A tryptophan, displayed on a loop amid tyrosines and acidic side chains, stands out in the site examined here on a glycosyltransferase from Eubacteriales. The binder is a 90-residue minibinder, and each variant is compared with the working design, the best one up to that point. All structures and effects are computed rather than measured, with each effect reflecting how a predicted interface is rated.

Target sequence: MFTFEEKDSVPLFIMTDDTGIIQHSVFSVPDPNSGYTTDDNARALITAVMLYEKFKSEKYIKLIFTYTSFLLYAQNKRGTFKNFMAYNRNFIEEEGSEDCFGRCLWSLGYTLQSKIIPSSIKHAVENMISKALPNVKSLSYTHSKAYCLLGLNLIYSELLETSPTFKISKNTVKEDITMLSDSLVKNFKCYSSDSWKWFENSLTYGNGIFPWCLLKSSNTLNNREYLNIALEALNFLEQQCFKQDYFKPIGNNGWFKRNDSHPCEFDEQPLETCGTALMYMEAYKLLKDTKYLDKAKLCYEWFLGKNSAKKSLVDSFTRGGTDGIMENEMNLNQGAESIIAKILTELLLSKCIDF

Starting binder sequence: MKELEKQKEKFREFVKRYGLSEKAYERLTEIVVKYSDVGPEFAAMLYKFFIYALYEYSPDFVTDEGIDKLEKIAKKNYEFFKRKKEEKKR

Predicted complex (target, then binder):
Amino acid sequence: MFTFEEKDSVPLFIMTDDTGIIQHSVFSVPDPNSGYTTDDNARALITAVMLYEKFKSEKYIKLIFTYTSFLLYAQNKRGTFKNFMAYNRNFIEEEGSEDCFGRCLWSLGYTLQSKIIPSSIKHAVENMISKALPNVKSLSYTHSKAYCLLGLNLIYSELLETSPTFKISKNTVKEDITMLSDSLVKNFKCYSSDSWKWFENSLTYGNGIFPWCLLKSSNTLNNREYLNIALEALNFLEQQCFKQDYFKPIGNNGWFKRNDSHPCEFDEQPLETCGTALMYMEAYKLLKDTKYLDKAKLCYEWFLGKNSAKKSLVDSFTRGGTDGIMENEMNLNQGAESIIAKILTELLLSKCIDF
Amino acid sequence: MKELEKQKEKFREFVKRYGLSEKAYERLTEIVVKYSDVGPEFAAMLYKFFIYALYEYSPDFVTDEGIDKLEKIAKKNYEFFKRKKEEKKR
């Protein structure tokens, strides 16, 4: 029986200092030479908000303030976000990637819609969202659009439940959701064939986010085409990522291109596991078919040893998720992305089922 | 200088695994050279930035237009680094 305990959150505290979550580790020990990323701090914010919603402990509020402050410092005048920060607390760039922007909007949207977050944090979050939103129309990368859709659907949900804020137009957010969702639908129609039900000619990084964001948009806008396309893509991804009885993510040392005979096998990464599980949990929430919950649980069991290596990706002392499976060995480092991927998967799975 | 050669080699290995076209590889390398007059530290950072950005994006998106957008970001970061370097002289 799965039960998430407060001590399962310890890896976040190990990796987080007074500025933010450190990017990489040497095994379980944070590596200051790696500095910080806004990407990791954004995902950590989501995780900290979920922990606070579940346990209501004061220590998670401290994390929420730390990660929100990081995003505030990262946001430039145009409303986009710097990504790489050195350990000396200086950003080494003026503008990060579009994926960094999308993950920030996702994290800010999640924080905004949470019922338990204090209004003073929500006001700062509203200001950051208001500054960010004008950049949505200029997004060009498909993954960035998908991450932004996660955030926009959460923002819209909150705007439906509250009086309009002075800075965020409900209609503008709805238009942005439609525009980005239609862009993904256009990609799907452009690239799909009888044997390739996907949004691009390659399955690469973060694959689950595409069906996931369209599932959210389908519910938000009551759009059956978005739902049908999301499920076709979900089924196609499922065909690529499971062996008989365990989850097998596409390897990052070559991905899976349309003309390849088979997917690259290694390295297997926790982010793919997390993203695929989250996709299934959204499908379960929306459709109530337990087959999706069963698949989400199977994805999670990848961390526990139900994988190609038959080895756990959970450190016995820290309880942190490790960095993945390489061809010839396990990667025992516990980087920010990996510890967040495990905790986020566990938290969301616990929300979807009665334990 | 050693850091620049390290990041350049990492970029070359990444390009092989990612399957980037020779034309795209040459064009991204030319961008690094174009903005390298502020020093090898910045050039190394550009290689690191390209690895990070491309890792998250689809190979299908690595077009002339996509590379133009990456160059716009590189130029913004170049101007920022250049201003910091000039402020130190004062």

## Variant 1: proline 59 to isoleucine

The binder's Pro59 lies in the loop after helix 3 and rests against target Thr204. Isoleucine leaves predicted binding essentially unchanged and is not adopted. It only grazes target Trp255, and binder Ser58 loses its hydrogen bond to target Glu200. The proline ring itself appears dispensable here.

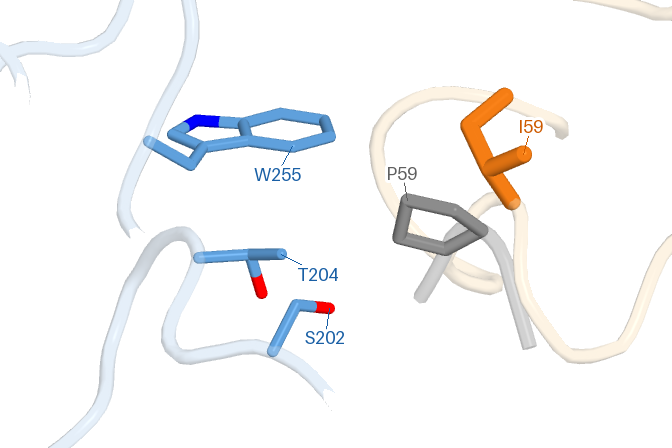
Proline 59 to isoleucine, with the old side chain gray, the new one orange, and target Ser202, Thr204 and Trp255 blue. Only one of the repeated predictions is pictured each time, with dashes for its possible hydrogen bonds; the description keeps to bonds found in a majority of the models.

## Variant 2: asparagine 77 to arginine

On binder helix 4, Asn77 contacts target Glu93 and hydrogen-bonds to the backbone of Glu94 and Glu95. Arginine gives a large predicted loss, and the binder can no longer be placed reliably. Although a positive charge might seem suited to this acidic loop, the long side chain probably cannot reproduce the amide's backbone bonds.

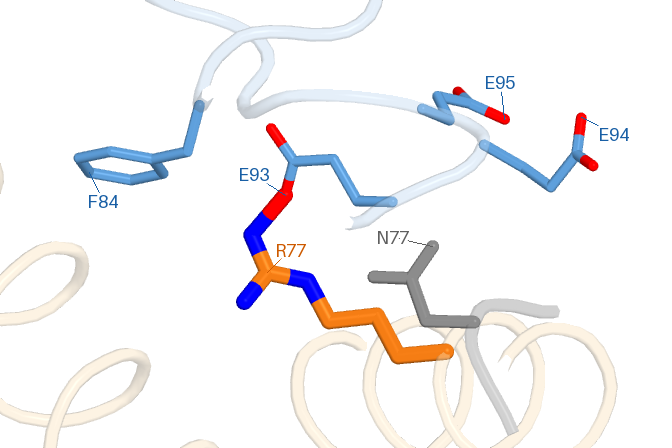
Asparagine 77 to arginine, with target Phe84, Glu93, Glu94 and Glu95.

## Variant 3: lysine 76 to tryptophan

The neighboring binder residue, Lys76, forms a salt bridge with target Glu95 while lying near the like-charged Arg78. Tryptophan is predicted to impair binding severely. The modelled complex is too uncertain to interpret, but losing the salt bridge and adding bulk at a polar surface are both plausible causes.

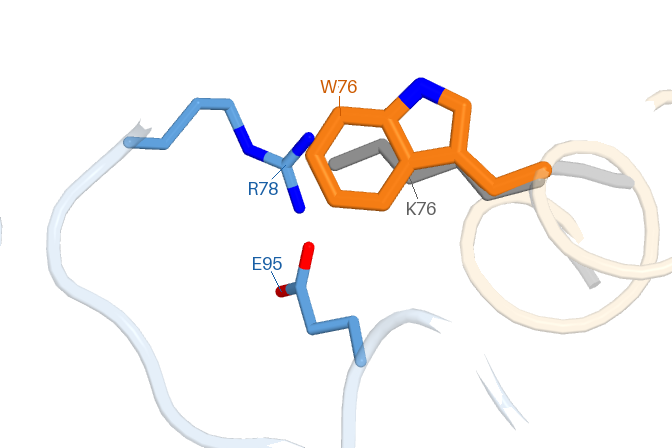
Lysine 76 to tryptophan, superimposed on the working design's pose, with target Arg78 and Glu95.

## Variant 4: asparagine 77 to serine

This substitution shortens binder Asn77, the partner of the target's Glu94 and Glu95 backbone, while keeping it polar. The variant underperforms badly in silico and has no dependable binding mode. With both longer and shorter replacements disfavored, the position seems to require asparagine's particular reach and geometry.

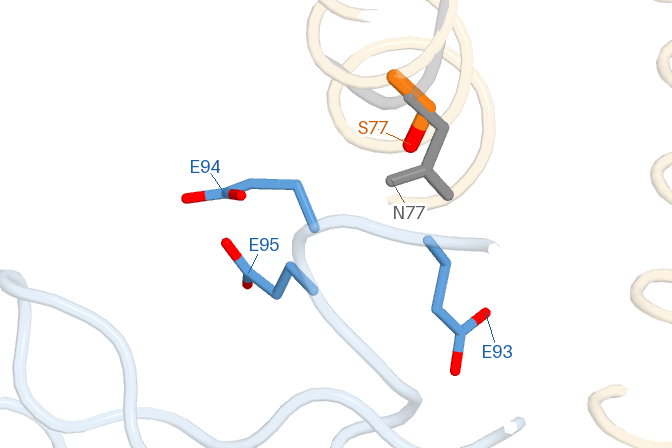
Asparagine 77 to serine, overlaid on the working design's pose, with target Glu93, Glu94 and Glu95.

## Variant 5: tyrosine 55 to aspartate

Tyr55, on binder helix 3, lies against target Tyr205, Asn252 and Trp255 and hydrogen-bonds to Asn252 and Gln269. Aspartate is expected to hurt greatly. The binder's placement becomes uncertain, presumably because a short carboxylate offers neither the ring's surface nor the hydroxyl's reach.

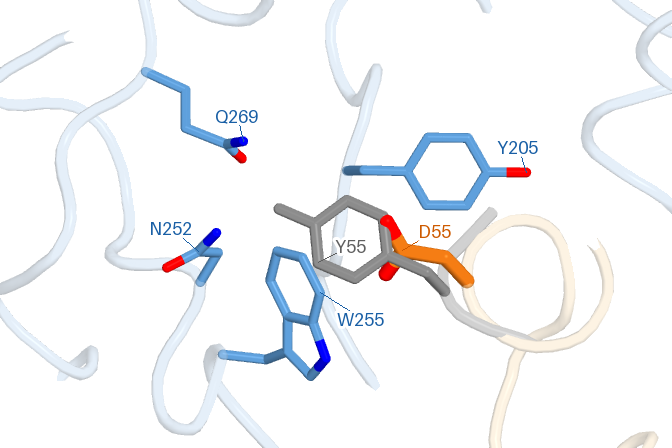
Tyrosine 55 to aspartate, with target Tyr205, Asn252, Trp255 and Gln269.

## Variant 6: tyrosine 57 to proline

In the binder loop, Tyr57 hydrogen-bonds to the backbone of target Glu98 and touches Asp99 and Tyr141. Proline brings a large predicted gain, and this variant becomes the working design.

Pro57 keeps only the Tyr141 contact, but its surroundings change. Binder Glu56 now meets target His143 and hydrogen-bonds to Tyr147, and binder Phe49 reaches target Gly96. Some contacts disappear, including hydrogen bonds from binder Ser58 and Asp60. Proline restricts the backbone and may hold the loop in a shape that seats Glu56 better.

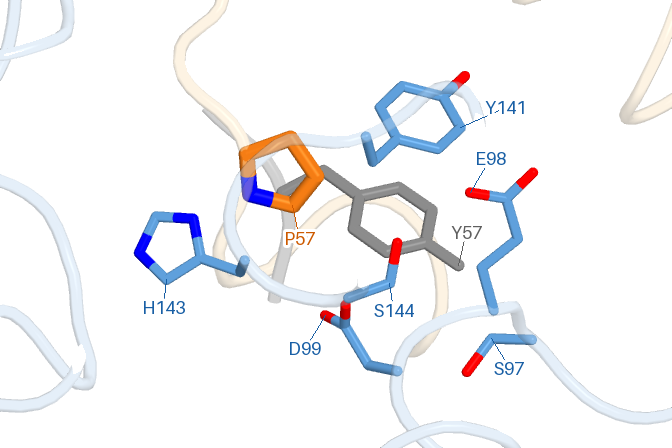
Tyrosine 57 to proline, with target Glu98, Asp99, Tyr141 and His143.

## Variant 7: serine 58 to asparagine

Next along the binder loop, Ser58 sits against target Glu200. The asparagine variant is predicted to bind far more weakly. The Glu200 contact survives, but binder Glu56 parts from target Tyr147, and binder Phe61 from target Thr142. The larger side chain may displace the loop, passing the cost to its neighbors.

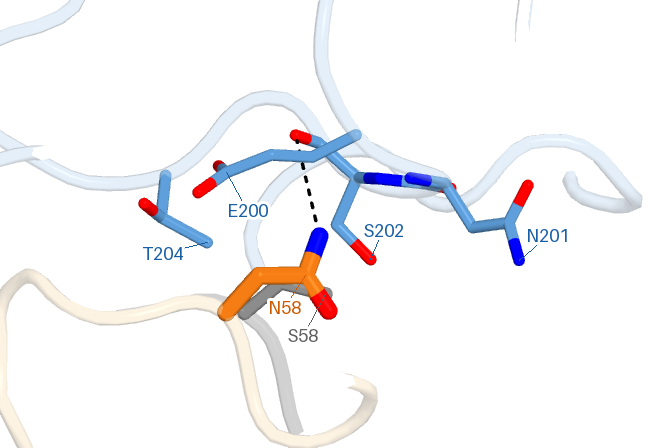
Serine 58 to asparagine, with target Glu200, Asn201, Ser202 and Thr204.

## Variant 8: phenylalanine 49 to leucine

From binder helix 3, Phe49 covers target Gly96 and Ser97. Leucine produces a predicted loss. It reaches only Gly96, and although the binder adds contacts with target Glu93, it gives up others with Ser138, Tyr147 and Tyr191. A flat ring probably covers this stretch of small residues better than a branched side chain.

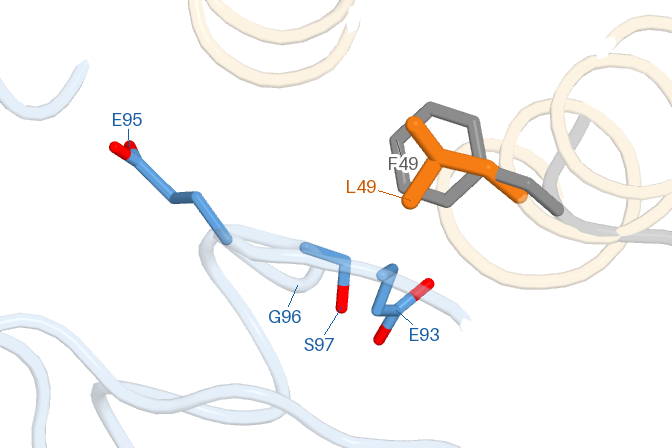
Phenylalanine 49 to leucine, with target Glu93, Glu95, Gly96 and Ser97.

## Variant 9: glycine 66 to lysine

Gly66, in binder helix 4, hydrogen-bonds through its backbone to target Tyr141. Lysine is predicted to improve binding and is carried forward. In place of that bond, it lies along target Ser140 and Tyr141, while binder Ser58 gains hydrogen bonds to target Glu200 and the Ser202 backbone. Lys66 forms no salt bridge, so the benefit may come from added contact surface and a steadier helix.

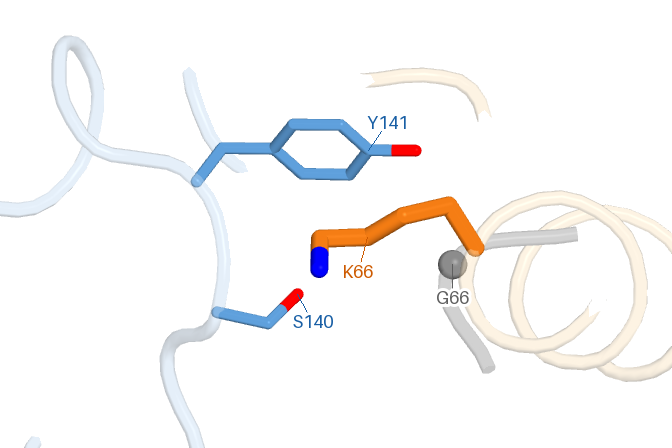
Glycine 66 to lysine, with target Ser140 and Tyr141.

## Variant 10: glutamate 56 to arginine

Glu56 of the binder loop forms a salt bridge with target Arg103, close to the like-charged Asp99. It nestles among target His143, Tyr147 and Tyr205, hydrogen-bonding to Tyr147 and, through its backbone, to Thr204. Reversing the charge causes a large predicted loss.

Arginine pairs with Asp99 but now faces Arg103 and lacks the Tyr147 and Thr204 bonds. Binder Ser58 also loses its bonds to target Glu200. The new salt bridge apparently cannot replace the wider network.

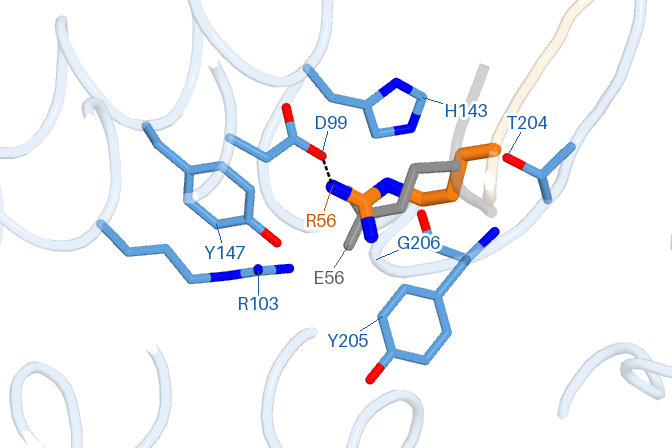
Glutamate 56 to arginine, with target Asp99, Arg103, His143, Tyr147 and Tyr205.

## Variant 11: leucine 70 to valine

Leu70, on binder helix 4, makes only glancing contact with target Tyr141. Valine underperforms by a wide margin in silico, leaving no trustworthy arrangement of the complex. The target contacts do not explain this. Leucine may instead support the binder's own fold, since valine is smaller and less suited to helices.

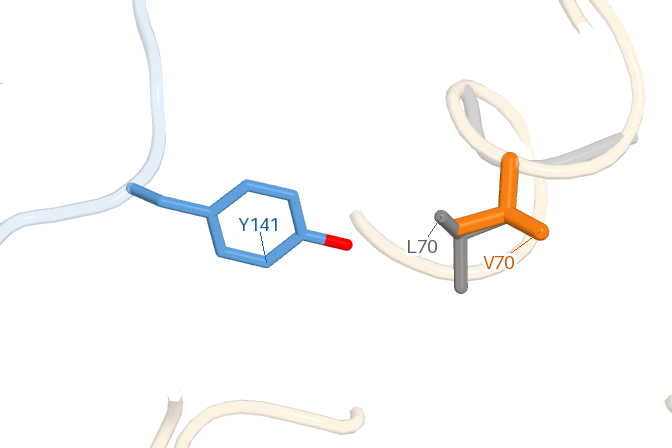
Leucine 70 to valine, with target Tyr141.

## Variant 12: glutamate 56 to leucine

Here a nonpolar side chain replaces binder Glu56, the partner of target Arg103 and Tyr147. Much weaker binding is predicted. Leucine fits against target Asp99, His143 and Tyr205 and makes a backbone hydrogen bond to His143, while binder Ser58 loses bonds to target Glu200 and Ser202. Like arginine, leucine forfeits the Arg103 salt bridge and the Tyr147 bond, suggesting that these outweigh any repulsion from Asp99.

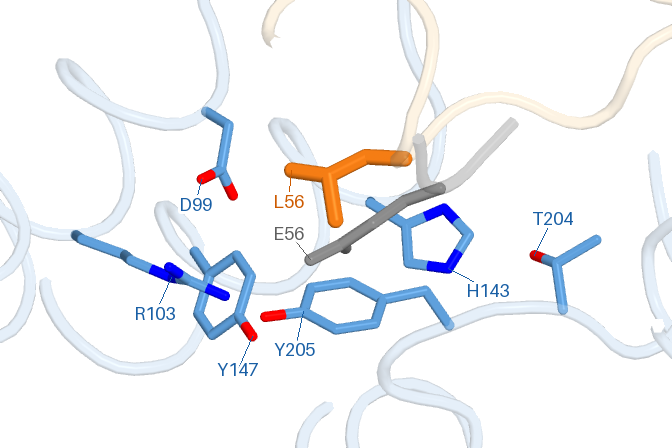
Glutamate 56 to leucine, with target Asp99, Arg103, His143, Tyr147 and Tyr205.

## Variant 13: phenylalanine 61 to glutamine

Phe61, in the binder loop, leans on target Tyr141. The glutamine variant outperforms the working design in silico and replaces it. Gln61 hydrogen-bonds to target Tyr191 and contacts Glu200, polar neighbors that likely suit an amide better than a phenyl ring.

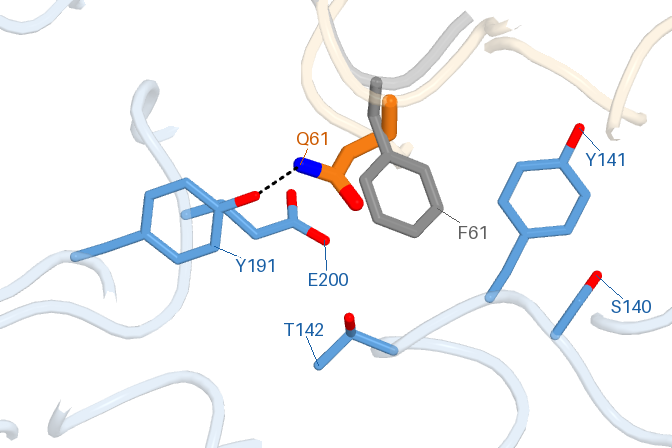
Phenylalanine 61 to glutamine, with target Tyr141, Tyr191 and Glu200.

## Variant 14: methionine 45 to tyrosine

On binder helix 3, Met45 touches target Ile92. Tyrosine is expected to help and is retained. It keeps that contact, extends to target Phe84 and Glu93, and hydrogen-bonds to Glu93. A ring tipped with a hydroxyl seems well matched to this partly hydrophobic, partly acidic patch.

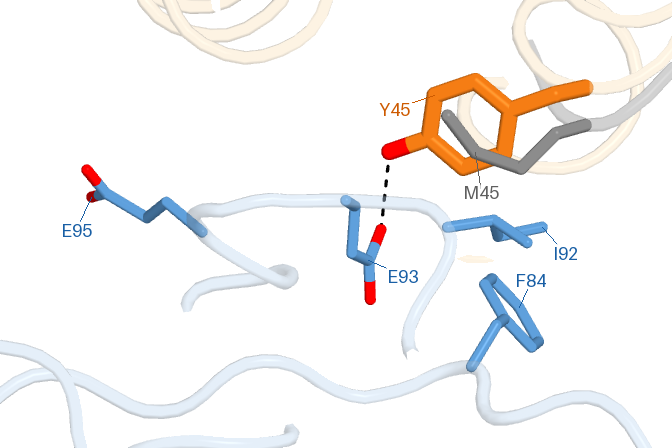
Methionine 45 to tyrosine, with target Phe84, Ile92 and Glu93.

## Variant 15: proline 59 to glutamate

In the working design, binder Pro59 now just brushes target Ser202 and Lys257. Glutamate is predicted to impair binding sharply. It finds no stable partner, and binder Ser58 loses its Ser202 contacts and its backbone bond to target Glu200. Isoleucine is tolerated here, albeit in an earlier design, so the charge may matter more than the missing ring.

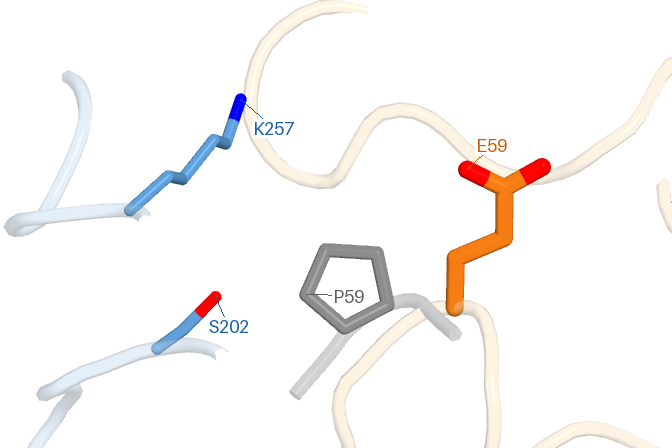
Proline 59 to glutamate, with target Ser202 and Lys257.

## The resulting design

Variant 14 is the best of the series. It combines tyrosine 57 to proline, glycine 66 to lysine, phenylalanine 61 to glutamine and methionine 45 to tyrosine. Its interface is modelled with confidence, and it shows a large predicted gain over the start.

Final binder sequence: MKELEKQKEKFREFVKRYGLSEKAYERLTEIVVKYSDVGPEFAAYLYKFFIYALYEPSPDQVTDEKIDKLEKIAKKNYEFFKRKKEEKKR

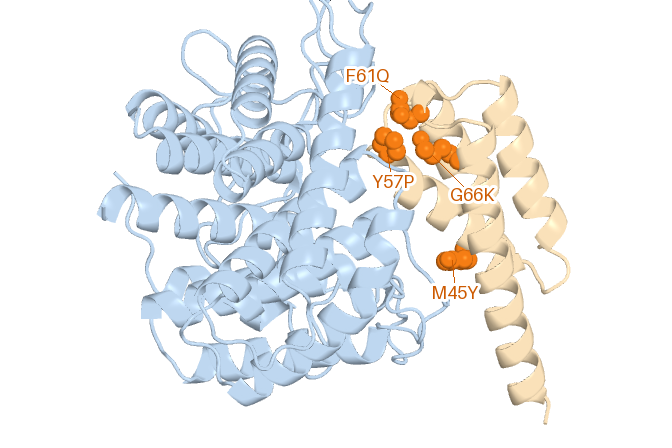
The final complex, with the target pale blue, the binder pale orange and the side chains that differ from the start as orange spheres.

## What the target favors

The predictions favor a closely fitted binder loop, with glutamate at 56 for target Arg103 and Tyr147, proline at 57, a small serine at 58, and glutamine at 61 for target Tyr191. On helix 3 they favor aromatic side chains: binder Tyr45 against target Phe84 and Ile92, binder Phe49 over target Gly96 and Ser97, and binder Tyr55 beside target Tyr205 and Trp255. On helix 4, binder Lys76 and Asn77 engage the target's acidic loop around Glu95, binder Lys66 covers target Ser140 and Tyr141, and leucine is preferred to valine at 70 despite scant contact.

The predictions disfavor reversing or removing the charge at binder position 56, enlarging 58, placing an acid at 55 or 59, trading the ring at 49 for leucine, putting a bulky aromatic at 76, and changing the reach of 77.